# Substitution by substitution: a minibinder against molybdopterin-guanine dinucleotide biosynthesis protein B

The starting design is an 82-residue minibinder that lays its second helix across a loop-rich surface of its target, molybdopterin-guanine dinucleotide biosynthesis protein B. All structures and binding outcomes here are computed predictions, not measurements.

Target sequence: MRVFGVTGWKNAGKTGLMERLVAEFTGRGVSVSTLKHAHHSFDVDPPGKDSRRHREAGARQAMLSSSNRWALMTELRGAQEPTLADLLARLDPVDLVLIEGWKRDRHPKVEAWRAETGHRLIAPGDPTIRAVAAKGDPGPLDRPLLDLDDTGAIADFIAAEVGL

Starting binder sequence: GILRVRASMDKKVAEEILADLKKDYKDKDVKFELVDEEDGAAIEIEAEDKKIIDEAMEDIYETVYERAIFDPSVDNVTESVD

Early in the helix, binder K50 and D54 lie near target D43, while binder M57, E58 and Y61 meet the target loop carrying A38, H39 and H40. Binder D59, E62 and E66 form salt bridges with target K10, K14 and K103, respectively. Binder Y65 and I69 also rest against target K103, and binder F70 sits among target W9, R120 and I122. Outside the helix, binder D75 pairs with target R104, and binder E79 hydrogen-bonds to target H40.

Each design is made from, and compared with, the best one so far, called the incumbent.

## Design 1: E62→K and R67→N

With E62→K and R67→N, the binder's predicted engagement with the target fades sharply. In the incumbent, binder E62 forms a salt bridge with target K14 and leans on target H39, while binder R67 only grazes target W9 and H119.

The variant cannot be placed reliably, so its contacts are unknown. A lysine facing target K14 would plausibly turn attraction into repulsion, although the two substitutions are not tested separately. The starting design remains the incumbent.

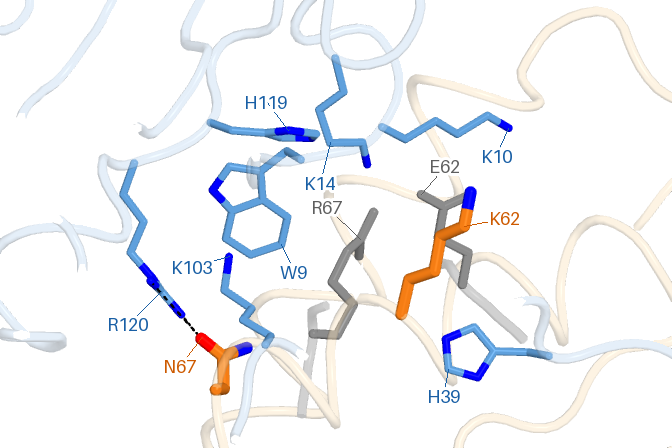
E62→K and R67→N, with old side chains in gray, new ones in orange and target residues, including W9, K14, H39 and H119, in blue. Each close-up shows one of several predicted models, with close polar atoms joined by dashes; only those that persist from model to model count as bonds in the text.

## Design 2: Y61→S

The Y61→S variant is predicted to bind far more loosely than the incumbent. The ring of binder Y61, midway along the second helix, lies against target H39 and H40, and with serine there the model finds no dependable binding arrangement. Serine keeps a hydroxyl but is much shorter, which suggests that the histidines need a broad surface to rest on. Tyrosine stays.

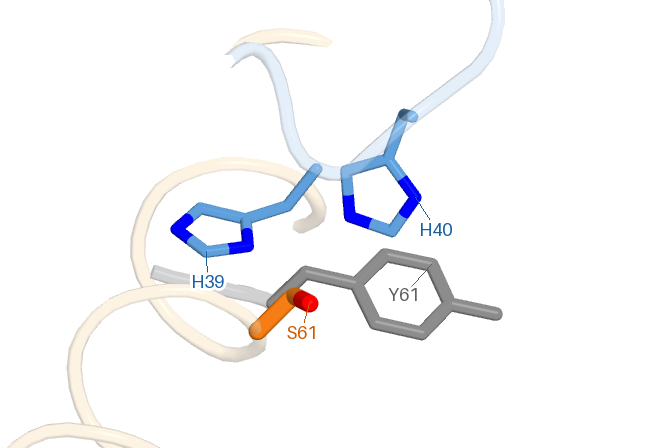
Y61→S beside target H39 and H40.

## Design 3: E58→L and R67→F

Introduced together, E58→L and R67→F are a large setback for predicted binding. Binder E58 fits against target A38 and H39 and hydrogen-bonds to the backbone of target H39 and H40. Leucine's side chain cannot make such bonds, a plausible reason why the variant has no well-defined position on the target. Phenylalanine at binder position 67 may contribute too, and neither change is kept.

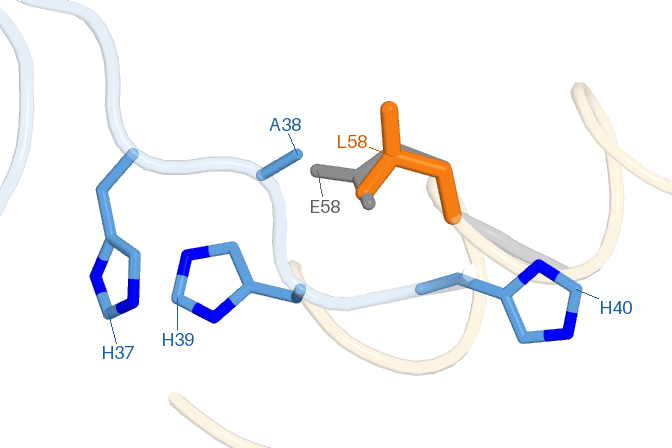
E58→L, laid onto the earlier design's pose, beside target H37, A38, H39 and H40.

## Design 4: Y65→E

Following Y65→E, the modelled complex is more stable. Binder Y65 lies against target H39, K103 and R104 and hydrogen-bonds to that arginine's backbone. Glutamate keeps the contact with target H39, adds a hydrogen bond to it and forms a salt bridge with target K103. Elsewhere, binder D54 settles against target H40, and binder E62 against target K10.

An acid seems to suit this basic, polar patch better than an aromatic ring does. The design carrying E65 becomes the incumbent.

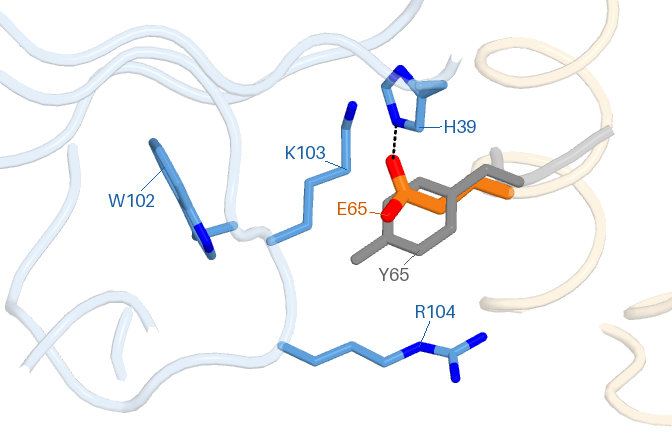
Y65→E among target H39, W102, K103 and R104.

## Design 5: D54→K

The binding prediction for D54→K is a loss. Binder D54 touches and hydrogen-bonds to target H40 but sits near the like charge of target D43. Lysine gives up the histidine for a salt bridge with that aspartate. Meanwhile, binder E79 gains packing against target H40, and binder E62 loses its contact with target H39.

The contacts do not clearly explain the net loss, but they show that a new salt bridge is no guarantee of improvement. D54 is retained.

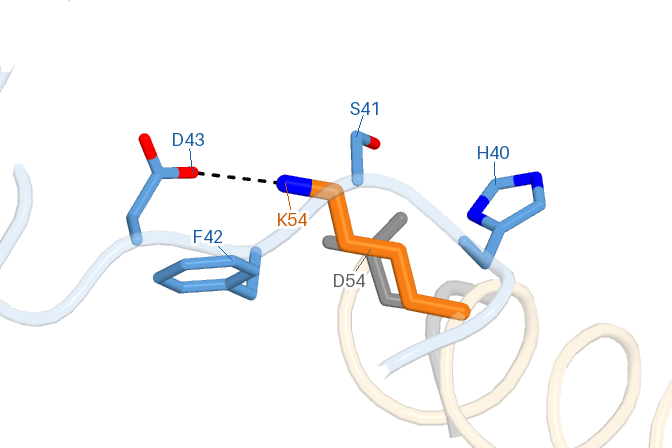
D54→K near target H40, S41, F42 and D43.

## Design 6: E58→Q and F70→L

Within the binding helix, E58→Q and F70→L are predicted to strongly disfavor binding. In the incumbent, binder E58 bonds to the target's H39 side chain and its H39 and H40 backbone, while binder F70 nestles against target W9, R120 and I122.

No trustworthy structure emerges for the variant complex. Glutamine removes a charge and leucine removes an aromatic face, so either or both could be responsible. The incumbent stands.

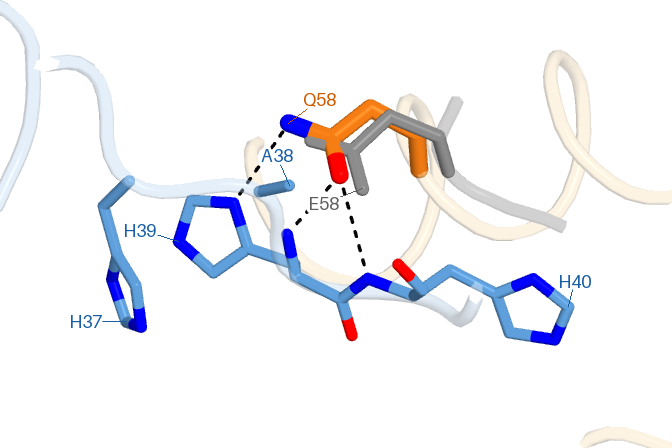
E58→Q alongside target H37, A38, H39 and H40.

## Design 7: E66→I

The E66→I variant's engagement with the target is expected to intensify. Binder E66 contacts target W9 and K10 and hydrogen-bonds to that lysine's backbone. Isoleucine loses this bond and fits against target W9, K103 and I122. The salt bridge to target K103 passes from binder E65 to binder E62, which no longer rests on target K10 or H39.

A likely reading is that an uncharged side chain is more comfortable than a carboxylate beside the target's tryptophan and isoleucine. I66 joins E65 in the new incumbent.

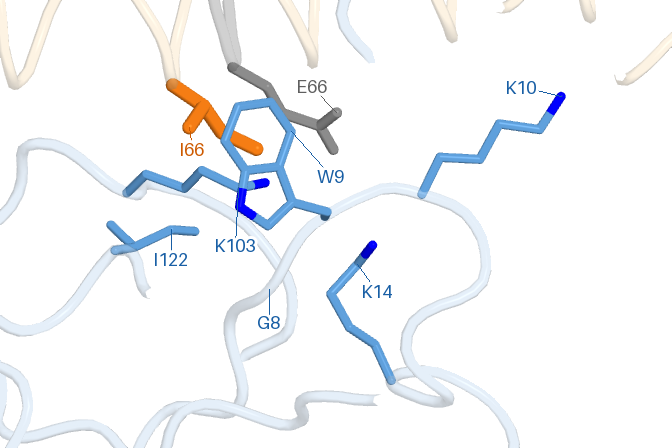
E66→I with target W9, K10, K14, K103 and I122.

## Design 8: E65→D

The E65→D variant is predicted to bind about as well as the incumbent. Both acids hydrogen-bond to target H39. Glutamate leans on target K103, whereas the shorter aspartate lies against the histidine and pairs with target R104. Binder E62 loses its salt bridge to target K103, and binder I69 trades target G125 for R104.

The gains and losses appear to cancel, suggesting that either acid can serve here. E65 stays.

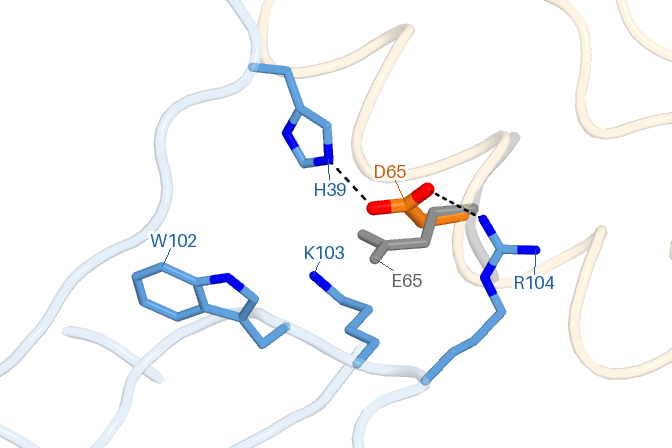
E65→D among target H39, W102, K103 and R104.

## Design 9: E58→I

Introduced alone, E58→I is a setback for computed binding. Isoleucine touches target H40 but makes none of glutamate's hydrogen bonds to the histidine loop. Binder E62 also loses its salt bridges with target K14 and K103 as it comes against target H39, while binder E65 gains a bond to the target K103 backbone.

Nonpolar contact apparently cannot replace the polar grip of binder E58, which is kept.

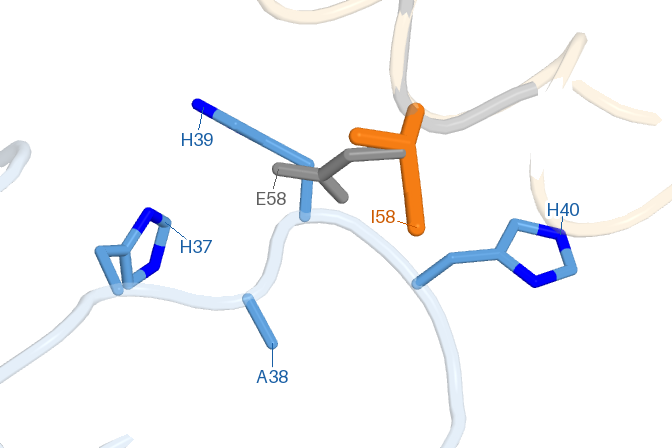
E58→I beside target H37, A38, H39 and H40.

## Design 10: E58→M

Following E58→M, the complex is predicted to be far less stable, and the binder's placement becomes uncertain. Methionine is long and flexible like glutamate, but it has no carboxylate to accept hydrogen bonds from target H39 and H40. Together with the isoleucine result, this implies that binder position 58 depends on polar chemistry more than on filling space. The incumbent is unchanged.

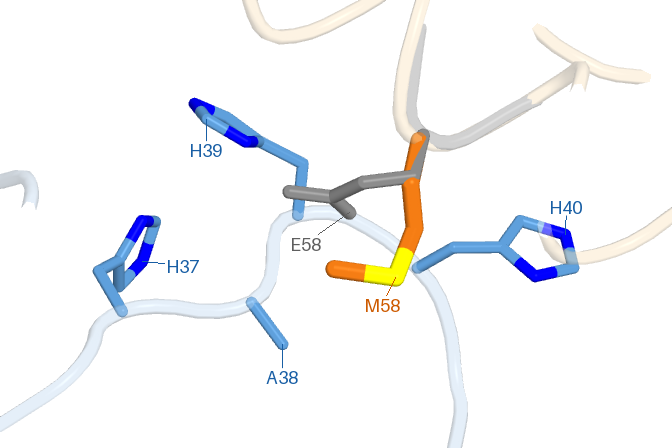
E58→M, laid onto the earlier design's pose, with target H37, A38, H39 and H40.

## Design 11: D54→E

The binding prediction for D54→E is essentially no change. Binder D54 rests against target H40 and hydrogen-bonds to it, whereas the longer glutamate only brushes it. That bond therefore seems dispensable, and its loss alone is unlikely to explain the earlier result with lysine. D54 remains.

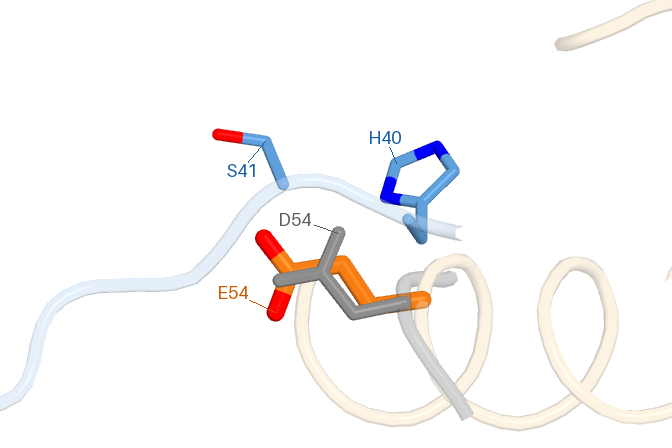
D54→E near target H40 and S41.

## Design 12: I66→Q and R67→W

Within the binding helix, I66→Q and R67→W have a roughly neutral influence on predicted binding. Glutamine keeps isoleucine's contacts with target W9, K103 and I122 and adds a hydrogen bond to the lysine. Tryptophan lies against target W9, as binder R67 does in the incumbent. Among other shifts, binder E16 gains a hydrogen bond to target H119, and binder E62 loses its salt bridge with target K103.

Binder position 66 may thus accept an uncharged polar residue, though the two substitutions could offset each other. Neither is carried forward.

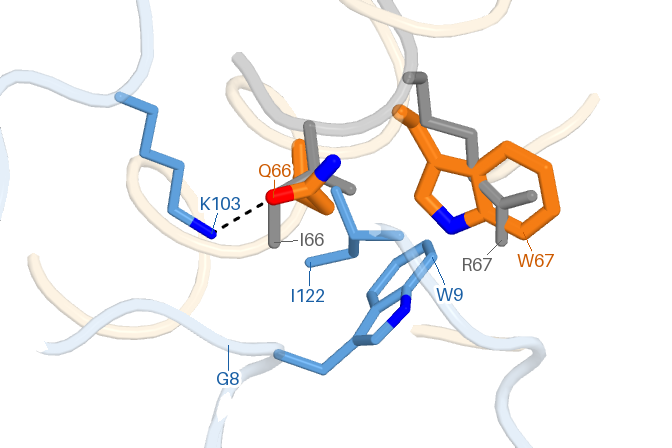
I66→Q and R67→W with target G8, W9, K103 and I122.

## Design 13: I69→Y and E79→Q

With I69→Y and E79→Q, modelled engagement with the target fades. Binder I69 touches target G125. The larger tyrosine reaches target I122 and D126, hydrogen-bonding to that aspartate and to the target K103 backbone, while neighboring binder F70 leaves target I122 and G125 for W9. On the binder's fourth strand, Q79 preserves the hydrogen bond to target H40.

Displacing the phenylalanine or removing the glutamate's charge might outweigh the new bonds, but the contacts do not settle the cause. The incumbent holds.

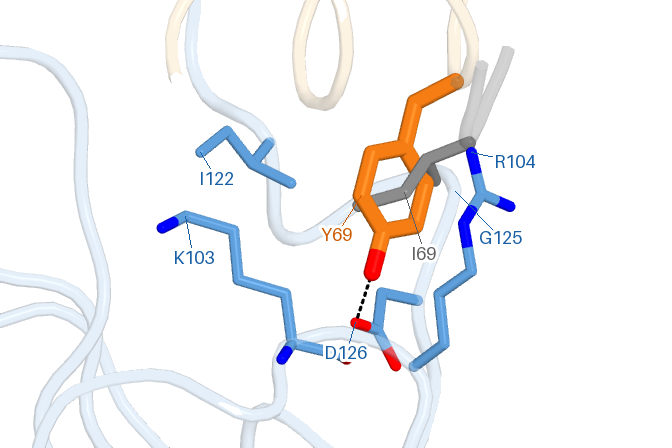
I69→Y among target K103, R104, I122, G125 and D126.

## Design 14: R67→A and D75→A

Introduced together, R67→A and D75→A are an improvement for predicted binding. Binder position 67 gives up its contact with target W9, and binder loop position 75 loses its salt bridge with target R104, keeping only a glancing touch. In exchange, binder E65 and A68 close in on that arginine, and E65 bonds to the target K103 backbone.

Trimming these side chains may let the helix seat better, and removing an arginine may suit a basic surface, but neither substitution can be credited alone. Both enter the new incumbent.

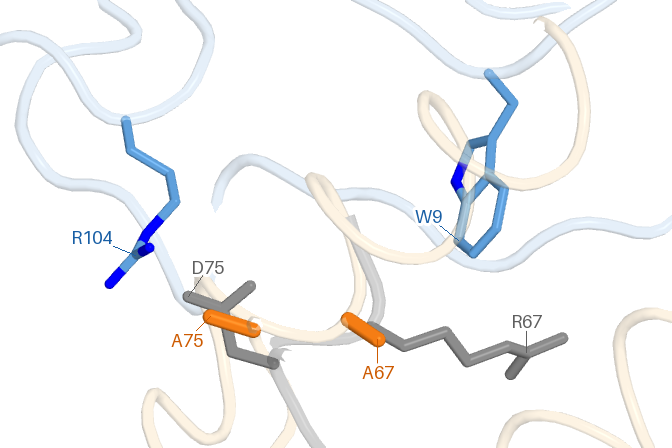
R67→A and D75→A with target W9 and R104.

## Design 15: E58→Q and E65→K

Following E58→Q and E65→K, the computed complex is far less stable. In the incumbent, binder E58 grips the target's histidine loop, and binder E65 engages target H39, K103 and R104. The variant's placement is too uncertain to read contacts from.

Neutralizing one acid and turning the other into a positive charge beside basic residues could both be costly. E58→Q appears in two large predicted losses, but never alone. Neither substitution is adopted.

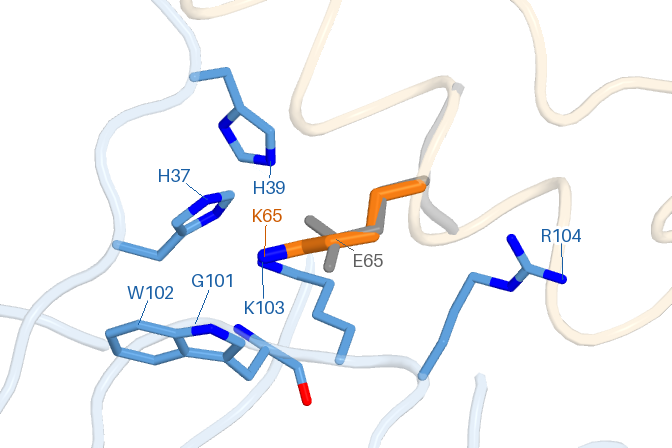
E65→K, laid onto the earlier design's pose, near target H39, W102, K103 and R104.

## The best design and what the target favors

The best design overall is design 14. It carries Y65→E, E66→I, R67→A and D75→A, has a confidently modelled interface and is predicted to bind far better than the start.

Final binder sequence: GILRVRASMDKKVAEEILADLKKDYKDKDVKFELVDEEDGAAIEIEAEDKKIIDEAMEDIYETVEIAAIFDPSVANVTESVD

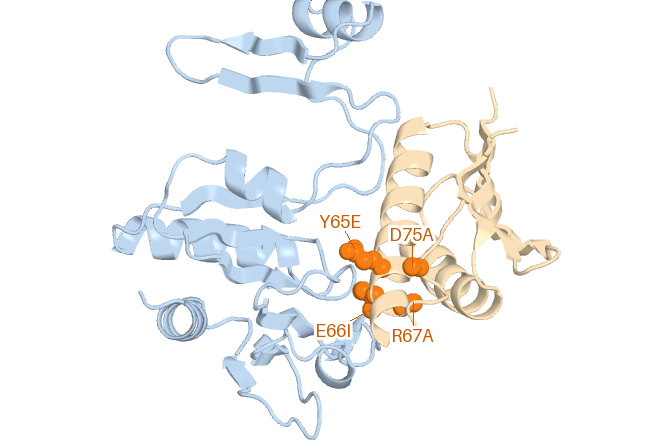
The whole final complex, with the target in pale blue, the binder in pale orange and the side chains that differ from the start as orange spheres.

The predictions favor a helix that holds the target's H39 and H40 loop with a glutamate at binder position 58 and a broad ring, such as tyrosine, at 61. They favor an acid at binder position 65, beside target H39, K103 and R104. Binder D59 and E62 complement the target's lysines, although neither is tested alone.

Toward target W9 and I122, the preference turns to uncharged packing, with isoleucine at binder position 66 supported by binder I69 and F70. Alanines at binder positions 67 and 75 are favored as a pair, and position 54 accepts either acid.

On the binder, the predictions argue against nonpolar residues at 58, a small side chain such as serine at 61 and lysine at 54. On the less certain evidence of paired substitutions, they also disfavor lysine at 62 or 65, where it would face the target's own positive charges.